User: The target is a PemK-like, MazF-like toxin from a type II toxin-antitoxin system in Bacillales: MYVEIGDIFWFDVTYPSTGETETRPVVIIDIIDDTPVFATFATITGSNIKDFNDRFDKWKVPLFQWEHAGLEKGSYVKANCIAQVEASAFKKEDYIGKIHPYDLKNVNKKVEEFINSEEDPW

The starting design is a 67-residue minibinder: QSLMKQAAAIVRDVMNRYSGMEALSIALARVARFIEENKGKLSEPTQSYLLYYARFKVKKQIAEEAQ

Predicted starting complex, target first:
């Protein structure tokens, strides 16, 4: 399966901190040597616990054109939650849409800032 | 010093001593060895990120040197 930069898929993400797997949107941010790299979306909830997480999560990037991308609600990408997987791990039926170019520019800027920070991913 | 900072130092050392595709090959090899030495301490997503980090940094240097 071919993927392109900016493609958004549902994907089973295993979080290093908990070992738990959740199905989350991910966006393809780079393709290096034919291998896609993705960043993981976070969700917005009405829980007070999310205010605490939002305060400390400097790597979140809000999407302004989330509806254009085919997402159901306001979303942000976590620029620190990056992984590389084979393109065959993505399924055509899990395709959501394409991130708006303006939002992709913001994501890419934050990802470069994260890479240069040398902070731990995830 | 965190494992991420240690891996970054490996890549920086390679970038200071080598250039071009040679630097890329050496950086990937040394980061891969670092990952194996620390495998019990690194999640699989973090392992993939360290290799991506090395590729990103060295390829950016190659592109800057070509200008």
């Amino acid at each position: 399966m071919y993927v392109e930069i900016g493609d958004i898929f549902w994907f089973d993400v295993t979080y290093p901190s908990t070992g738990e797997t959740e199905t989350r949107p991910v966006v393809i941010i780079d393709i290096i040597d034919d291998t896609p790299v993705f960043a993981t979306f976070a969700t917005i909830t009405g829980s007070n616990i999310k205010d605490f997480n939002d305060r400390f999560d400097k790597w979140k990037v809000p999407l302004f054109q989330w509806e254009h991308a085919g997402l159901e609600k306001g979303s942000y990408v976590k620029a620190n939650c990056i992984a590389q997987v084979e393109a065959s791990a993505f399924k055509k039926e899990d395709y959501i849409g394409k991130i708006h170019p303006y939002d992709l520019k913001n994501v890419n800027k934050k990802v470069e800032e994260f890479i240069n920070s040398e902070e731990d991913p995830w | 010093q965190s494992l991420m900072k240690q891996a970054a130092a490996i890549v920086r050392d390679v970038m200071n001593r080598y250039s071009g595709m040679e630097a890329l090959s050496i950086a990937l090899a040394r980061v891969a060895r670092f990952i194996e030495e620390n495998k019990g301490k690194l999640s699989e997503p973090t392992q993939s990120y360290l290799l991506y980090y090395a590729r990103f940094k060295v390829k950016k240097q190659i592109a800057e040197e070509a200008q």

Where does it sit?

Expert: The binder's helix 3 lies across target strand residues including Asp30, Ile32, Ile82 and Gln84, and the target helix bearing Glu112 and Ile115. Its helix 1 meets the acidic target tail at Glu118 to Asp120. All structures and outcomes here come from computational prediction, not measurement.

User: In helix 3, binder Ser48 rests against target Gln84 and hydrogen-bonds to its backbone. Is p.Ser48Thr an upgrade?

Expert: Yes, a predicted upgrade, and it becomes the running best. Threonine keeps both interactions. Binder Lys57 gains contact with target Ile115, while binder Tyr52 loses it. The added methyl may steady the hydroxyl, though the contacts give no clear explanation.

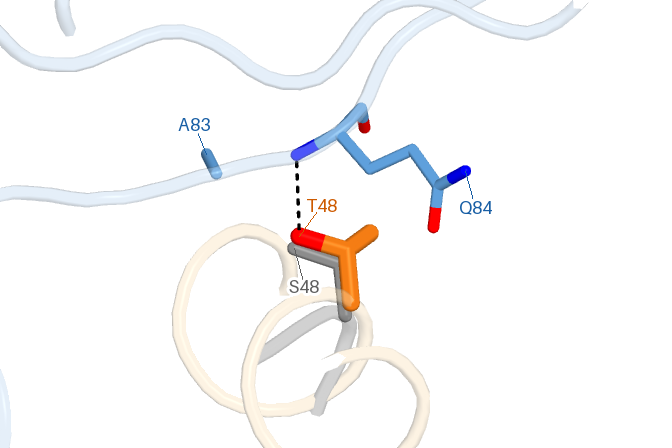
The p.Ser48Thr mutation beside target Ala83 and Gln84, with the old side chain gray, the new one orange and target residues blue. Only one of the repeated predictions is pictured each time, with dashes for its possible hydrogen bonds; the text goes by what most predictions agree on, which may be fewer bonds.

User: Binder Leu50, in helix 3, has no consistent target contact. How does p.Leu50Tyr stack up against the running best?

Expert: Roughly level in predicted binding, so leucine stays. Tyrosine only grazes target Asp120, probably too peripheral a contact to matter.

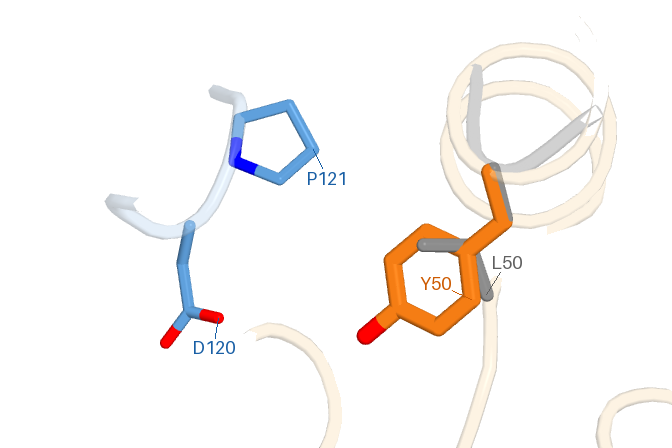
The p.Leu50Tyr mutation near target Asp120 and Pro121.

User: Binder Ala8, in helix 1, sits against target Glu118. Tag p.Ala8Arg as better, worse or tie.

Expert: Worse, by a large predicted margin, so alanine stays. Arginine forms a salt bridge with Glu118 and a hydrogen bond to its backbone. But binder Ser43, Thr46 and Tyr49 lose contact with target Pro16, Pro121 and Ile82, respectively. The long side chain probably shifts the binder, costing more than the charge pair earns.

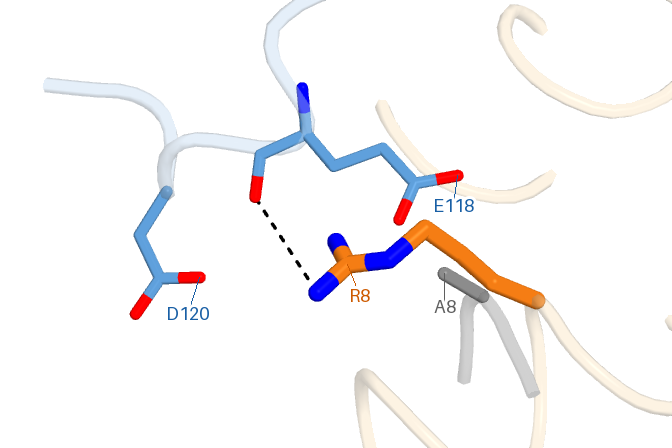
The p.Ala8Arg mutation with target Glu118 and Asp120.

User: Binder Arg55, in helix 3, leans on target Ile32 and forms a salt bridge with Asp33. Would p.Arg55Leu be a step backward?

Expert: No, the prediction is more like standing still, and the mutation is not kept. Leucine retains Ile32 but loses the salt bridge, which therefore seems dispensable. Binder Tyr52 trades target Ile82 for Ile115.

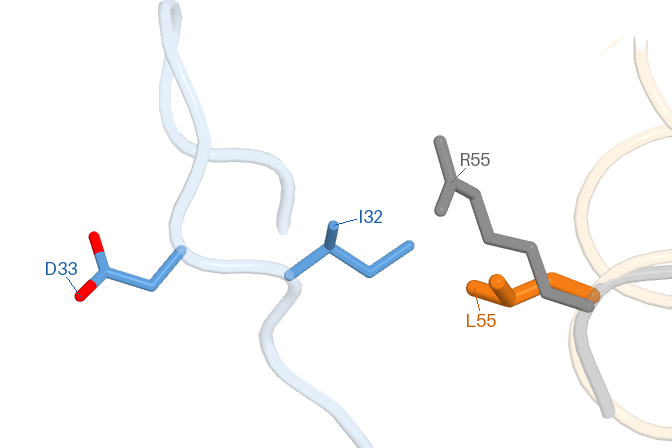
The p.Arg55Leu mutation beside target Ile32 and Asp33.

User: Starting from that same arginine, what does p.Arg55His do to complex formation?

Expert: Complex formation is predicted to be favored, and histidine joins Thr48 in the running best. It too keeps only target Ile32. Binder Tyr52 regains target Ile115 without losing Ile82, and binder Thr48 adds a backbone hydrogen bond to target Gln84. Since leucine only ties, shedding arginine is not enough; the compact ring may seat the helix better.

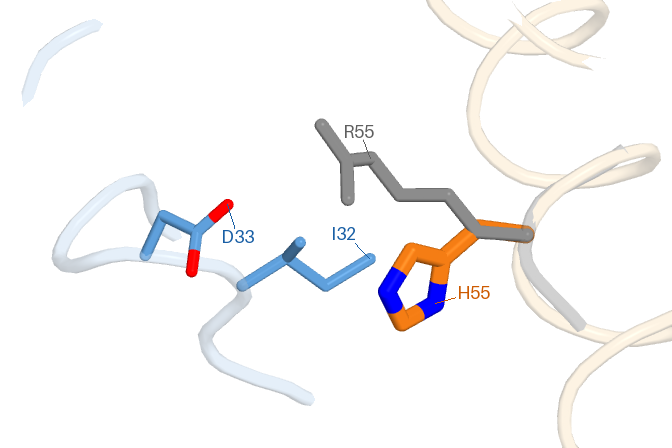
The p.Arg55His mutation beside target Ile32 and Asp33.

User: Binder Leu51, in helix 3, just brushes target Gln84. Is p.Leu51Phe an upgrade?

Expert: No, a predicted sidegrade, so leucine stays. Phenylalanine makes the same marginal contact, suggesting its extra surface goes unused.

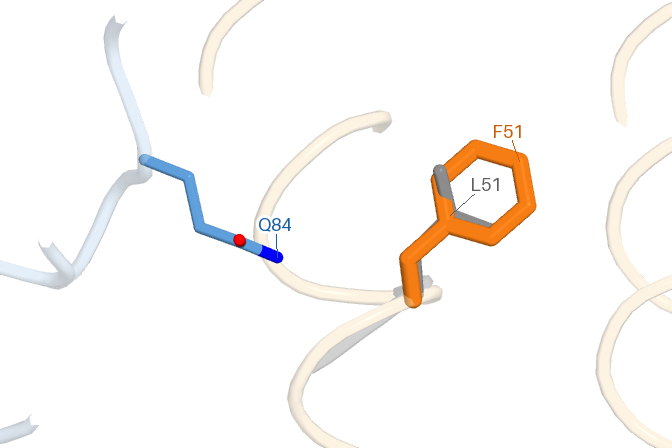
The p.Leu51Phe mutation near target Gln84.

User: In the running best, binder Tyr53 on helix 3 lies against target Ile115 and Glu118, hydrogen-bonding to the latter. How does p.Tyr53Lys compare?

Expert: Far behind in predicted binding, so tyrosine stays. The new lysine and binder Lys57 both form salt bridges with Glu118, but the ring's packing is gone. Binder Ala8 and Arg12 lose their Glu118 contacts, and binder Tyr52 loses its hydrogen bond to target Asp30. Charge apparently cannot replace a ring spanning the target's helix and tail.

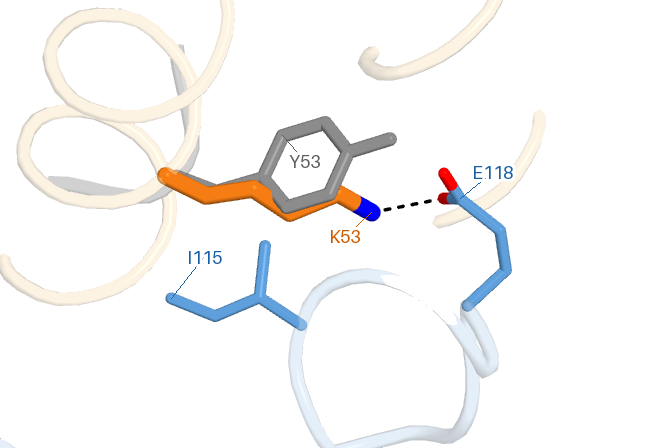
The p.Tyr53Lys mutation with target Ile115 and Glu118.

User: Binder Pro45, early in helix 3, touches target Pro16 and Trp122. Is p.Pro45Trp better, worse or a tie?

Expert: A predicted tie, so proline stays. Tryptophan keeps Trp122, leaves Pro16, and reaches target Phe11, Val13, Thr14, Phe38 and Ala83. Binder Tyr53 loses its hydrogen bond to target Glu118, which might offset the broader packing.

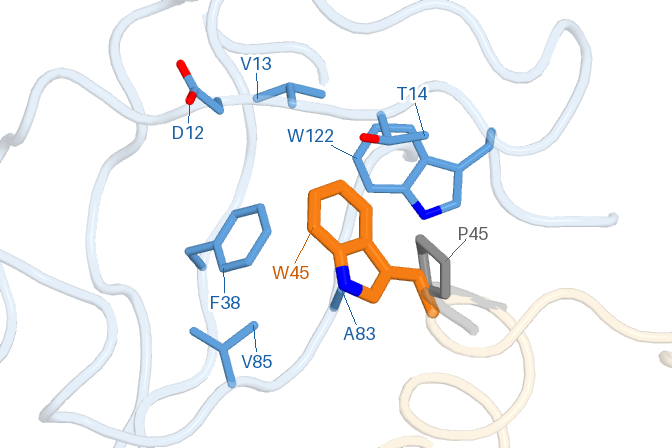
The p.Pro45Trp mutation among target Asp12, Val13, Thr14, Phe38, Ala83, Val85 and Trp122.

User: Binder Phe56, in helix 3, covers target Glu112 and Ile115. Would p.Phe56Tyr set the binder back?

Expert: No, it is predicted to stand still, and phenylalanine stays. Tyrosine keeps both contacts and hydrogen-bonds to Glu112, a bond that may merely replace one with water.

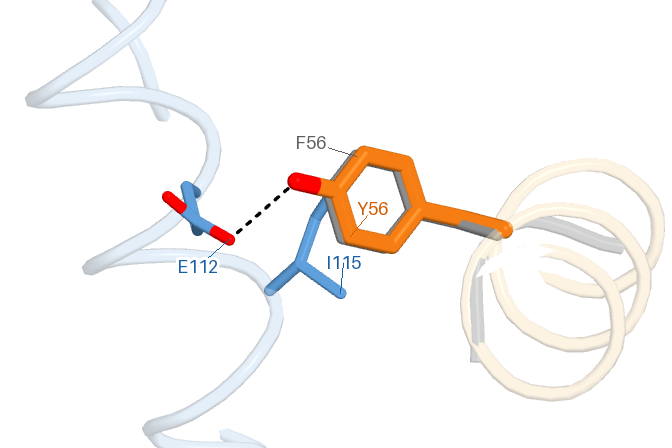
The p.Phe56Tyr mutation beside target Glu112 and Ile115.

User: Binder Ser43, in the loop before helix 3, touches target Pro16. How does p.Ser43Ala affect complex formation?

Expert: It is predicted to leave it unaffected, so serine stays. Alanine touches Pro16 too, suggesting the hydroxyl contributes little.

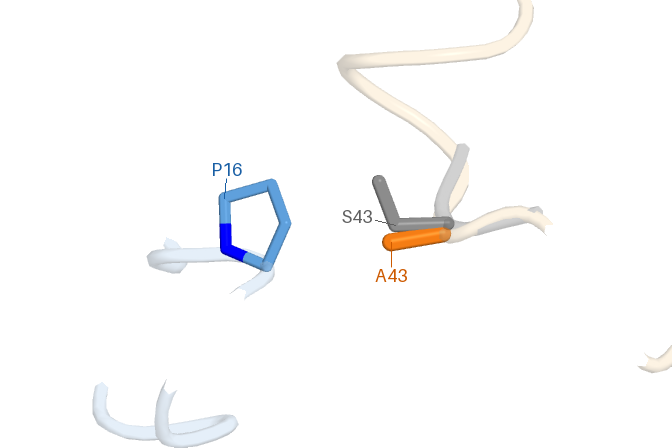
The p.Ser43Ala mutation beside target Pro16.

User: Back at binder Phe56, over target Glu112 and Ile115, is p.Phe56Arg an upgrade?

Expert: No, more of a sidegrade in the predictions, and it is not kept. Arginine holds Ile115 but makes no salt bridge with Glu112, and binder Tyr52 loses target Ile115. Arginine's nonpolar stem may stand in for the ring.

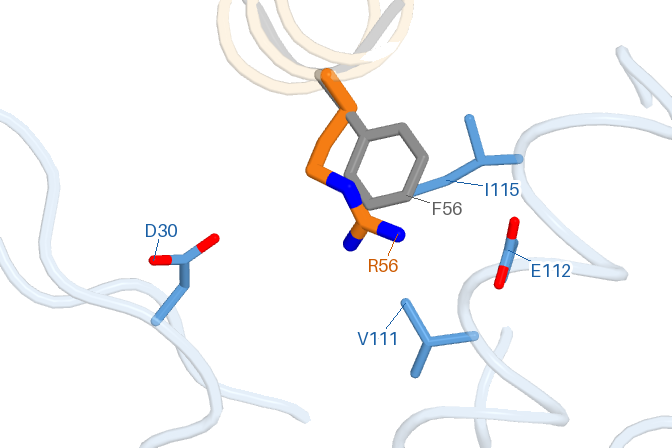
The p.Phe56Arg mutation near target Asp30, Val111, Glu112 and Ile115.

User: Binder Met4, in helix 1, nestles against target Glu118 and Asp120. Where does p.Met4Lys stand against the running best?

Expert: Far behind in predicted binding, so methionine stays. Lysine forms a salt bridge with Asp120 and hydrogen-bonds to the Glu118 backbone. However, binder Ala8 and Tyr53 stop packing against Glu118, and binder Thr48 loses its added backbone bond to target Gln84. The new charge pair seems to pull the tail out of its snug fit.

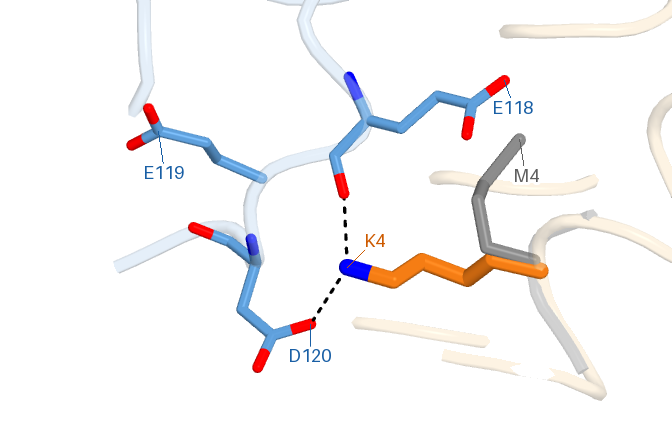
The p.Met4Lys mutation with target Glu118, Glu119 and Asp120, the old binder overlaid on the new pose.

User: Binder Tyr52, in helix 3, hydrogen-bonds to target Asp30 and contacts it along with Ile32, Val37, Ile82 and Ile115. Tag p.Tyr52Phe as better, worse or tie.

Expert: Tie, as predicted, so tyrosine stays. Phenylalanine gives up the hydrogen bond and Ile32 but adds target Ile29 and Val111, while binder Tyr53 loses target Glu118. Extra hydrophobic packing plausibly balances the losses.

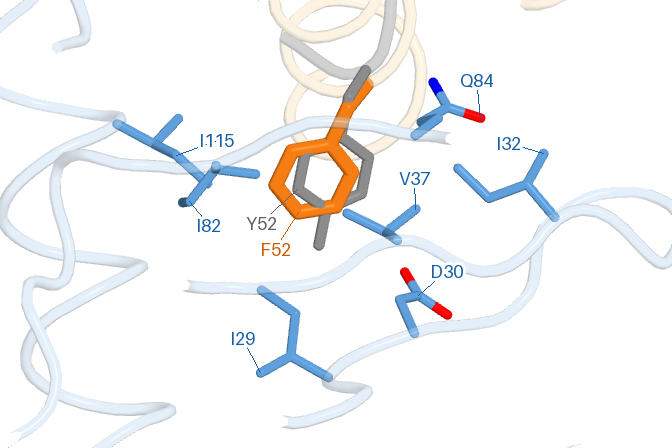
The p.Tyr52Phe mutation among target Ile29, Asp30, Ile32, Val37, Ile82, Gln84 and Ile115.

User: Would p.Phe56Met, replacing the ring over target Glu112 and Ile115, be a step backward?

Expert: No, predicted binding holds steady, and phenylalanine stays. Methionine keeps only Ile115, which binder Tyr52 again loses. Every residue tried here touches Ile115, so covering it may be enough.

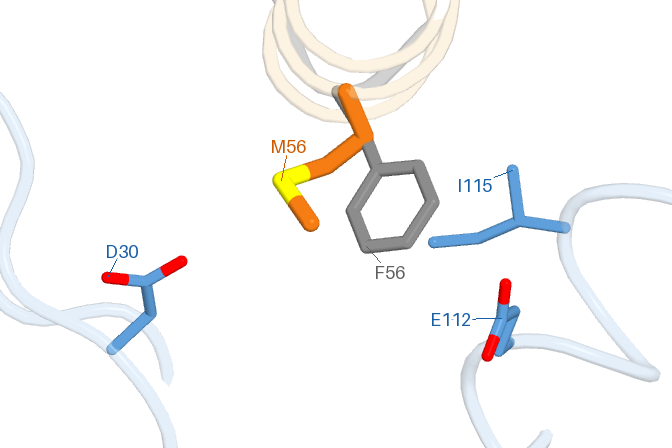
The p.Phe56Met mutation near target Asp30, Glu112 and Ile115.

User: Binder Lys5, in helix 1, rests on target Glu118. What is the outcome of p.Lys5Gln for complex formation?

Expert: No real change is predicted, so lysine stays. Glutamine only skims Glu118, but lysine has no salt bridge there, so there is probably little to lose.

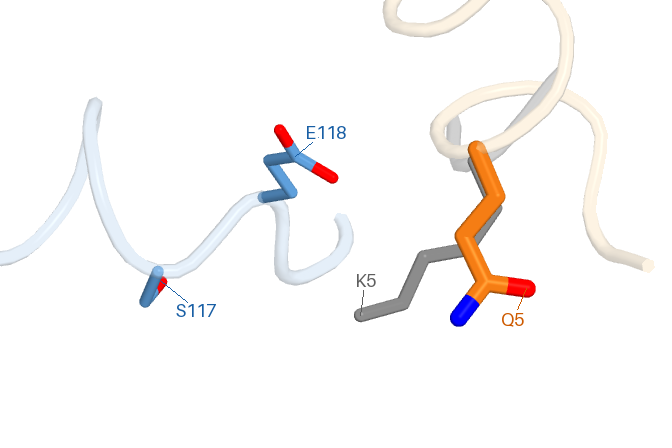
The p.Lys5Gln mutation near target Ser117 and Glu118.

User: Returning to binder Pro45, against target Pro16 and Trp122, is p.Pro45Ser an upgrade?

Expert: No, a predicted sidegrade, and proline stays. Serine keeps only Trp122. With tryptophan also level, size seems to matter little here.

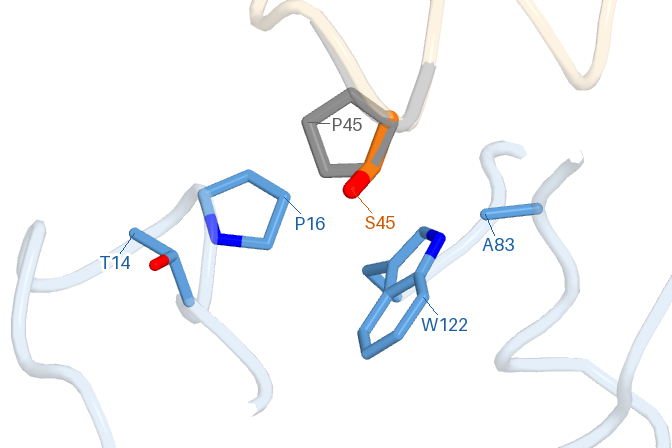
The p.Pro45Ser mutation near target Thr14, Pro16, Ala83 and Trp122.

User: And how does p.Ser43Glu, at the binder loop residue touching target Pro16, stack up?

Expert: Roughly level in predicted binding, so serine stays. Glutamate also touches Pro16, as alanine does, suggesting this contact needs no particular chemistry.

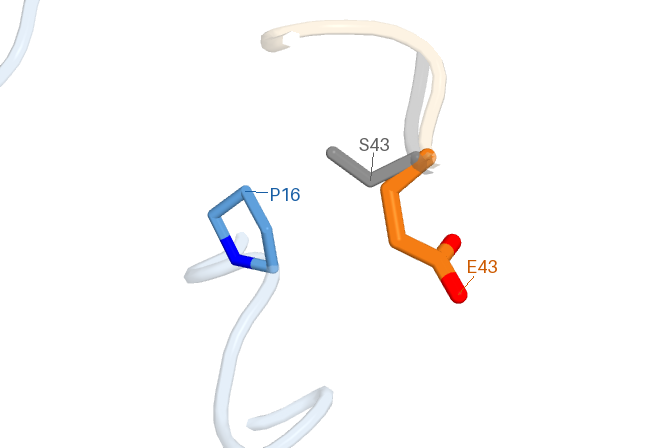
The p.Ser43Glu mutation beside target Pro16.

User: Which design comes out best overall?

Expert: The one carrying p.Ser48Thr and p.Arg55His, predicted to bind better than the start, with a confidently modelled interface: QSLMKQAAAIVRDVMNRYSGMEALSIALARVARFIEENKGKLSEPTQTYLLYYAHFKVKKQIAEEAQ

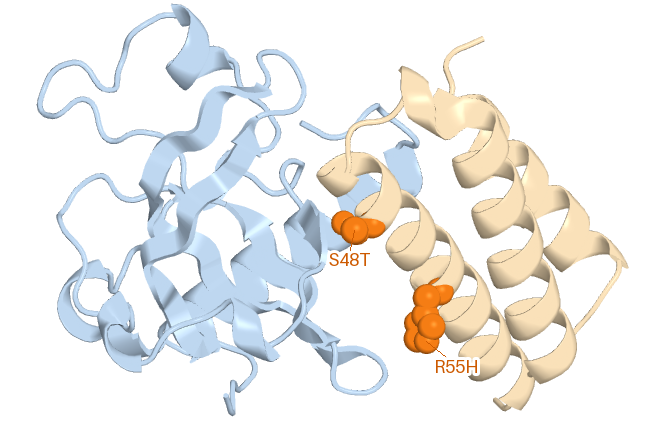
The final complex, with the target pale blue, the binder pale orange and side chains that differ from the start as orange spheres.

User: What does this target want from a binder?

Expert: The predictions favor an aromatic face on binder helix 3. Tyr49, never varied, contacts target Ile82, Phe114, Ile115 and Pro121. Position 52 takes tyrosine or phenylalanine against the hydrophobic patch beside target Asp30, and Tyr53 spans target Ile115 and Glu118. They also favor threonine at 48, bonding to target Gln84, and histidine at 55, against target Ile32. Position 56 accepts varied side chains that reach target Ile115, while 5, 43, 45, 50 and 51 tolerate the mutations tried without gain.

At the target's acidic tail, the predictions favor close packing by binder Met4 and small Ala8, alongside the existing salt bridge from binder Arg12. Avoid placing positive charges at binder positions 4, 8 or 53: each makes a new salt bridge but disrupts other contacts and sharply weakens predicted binding.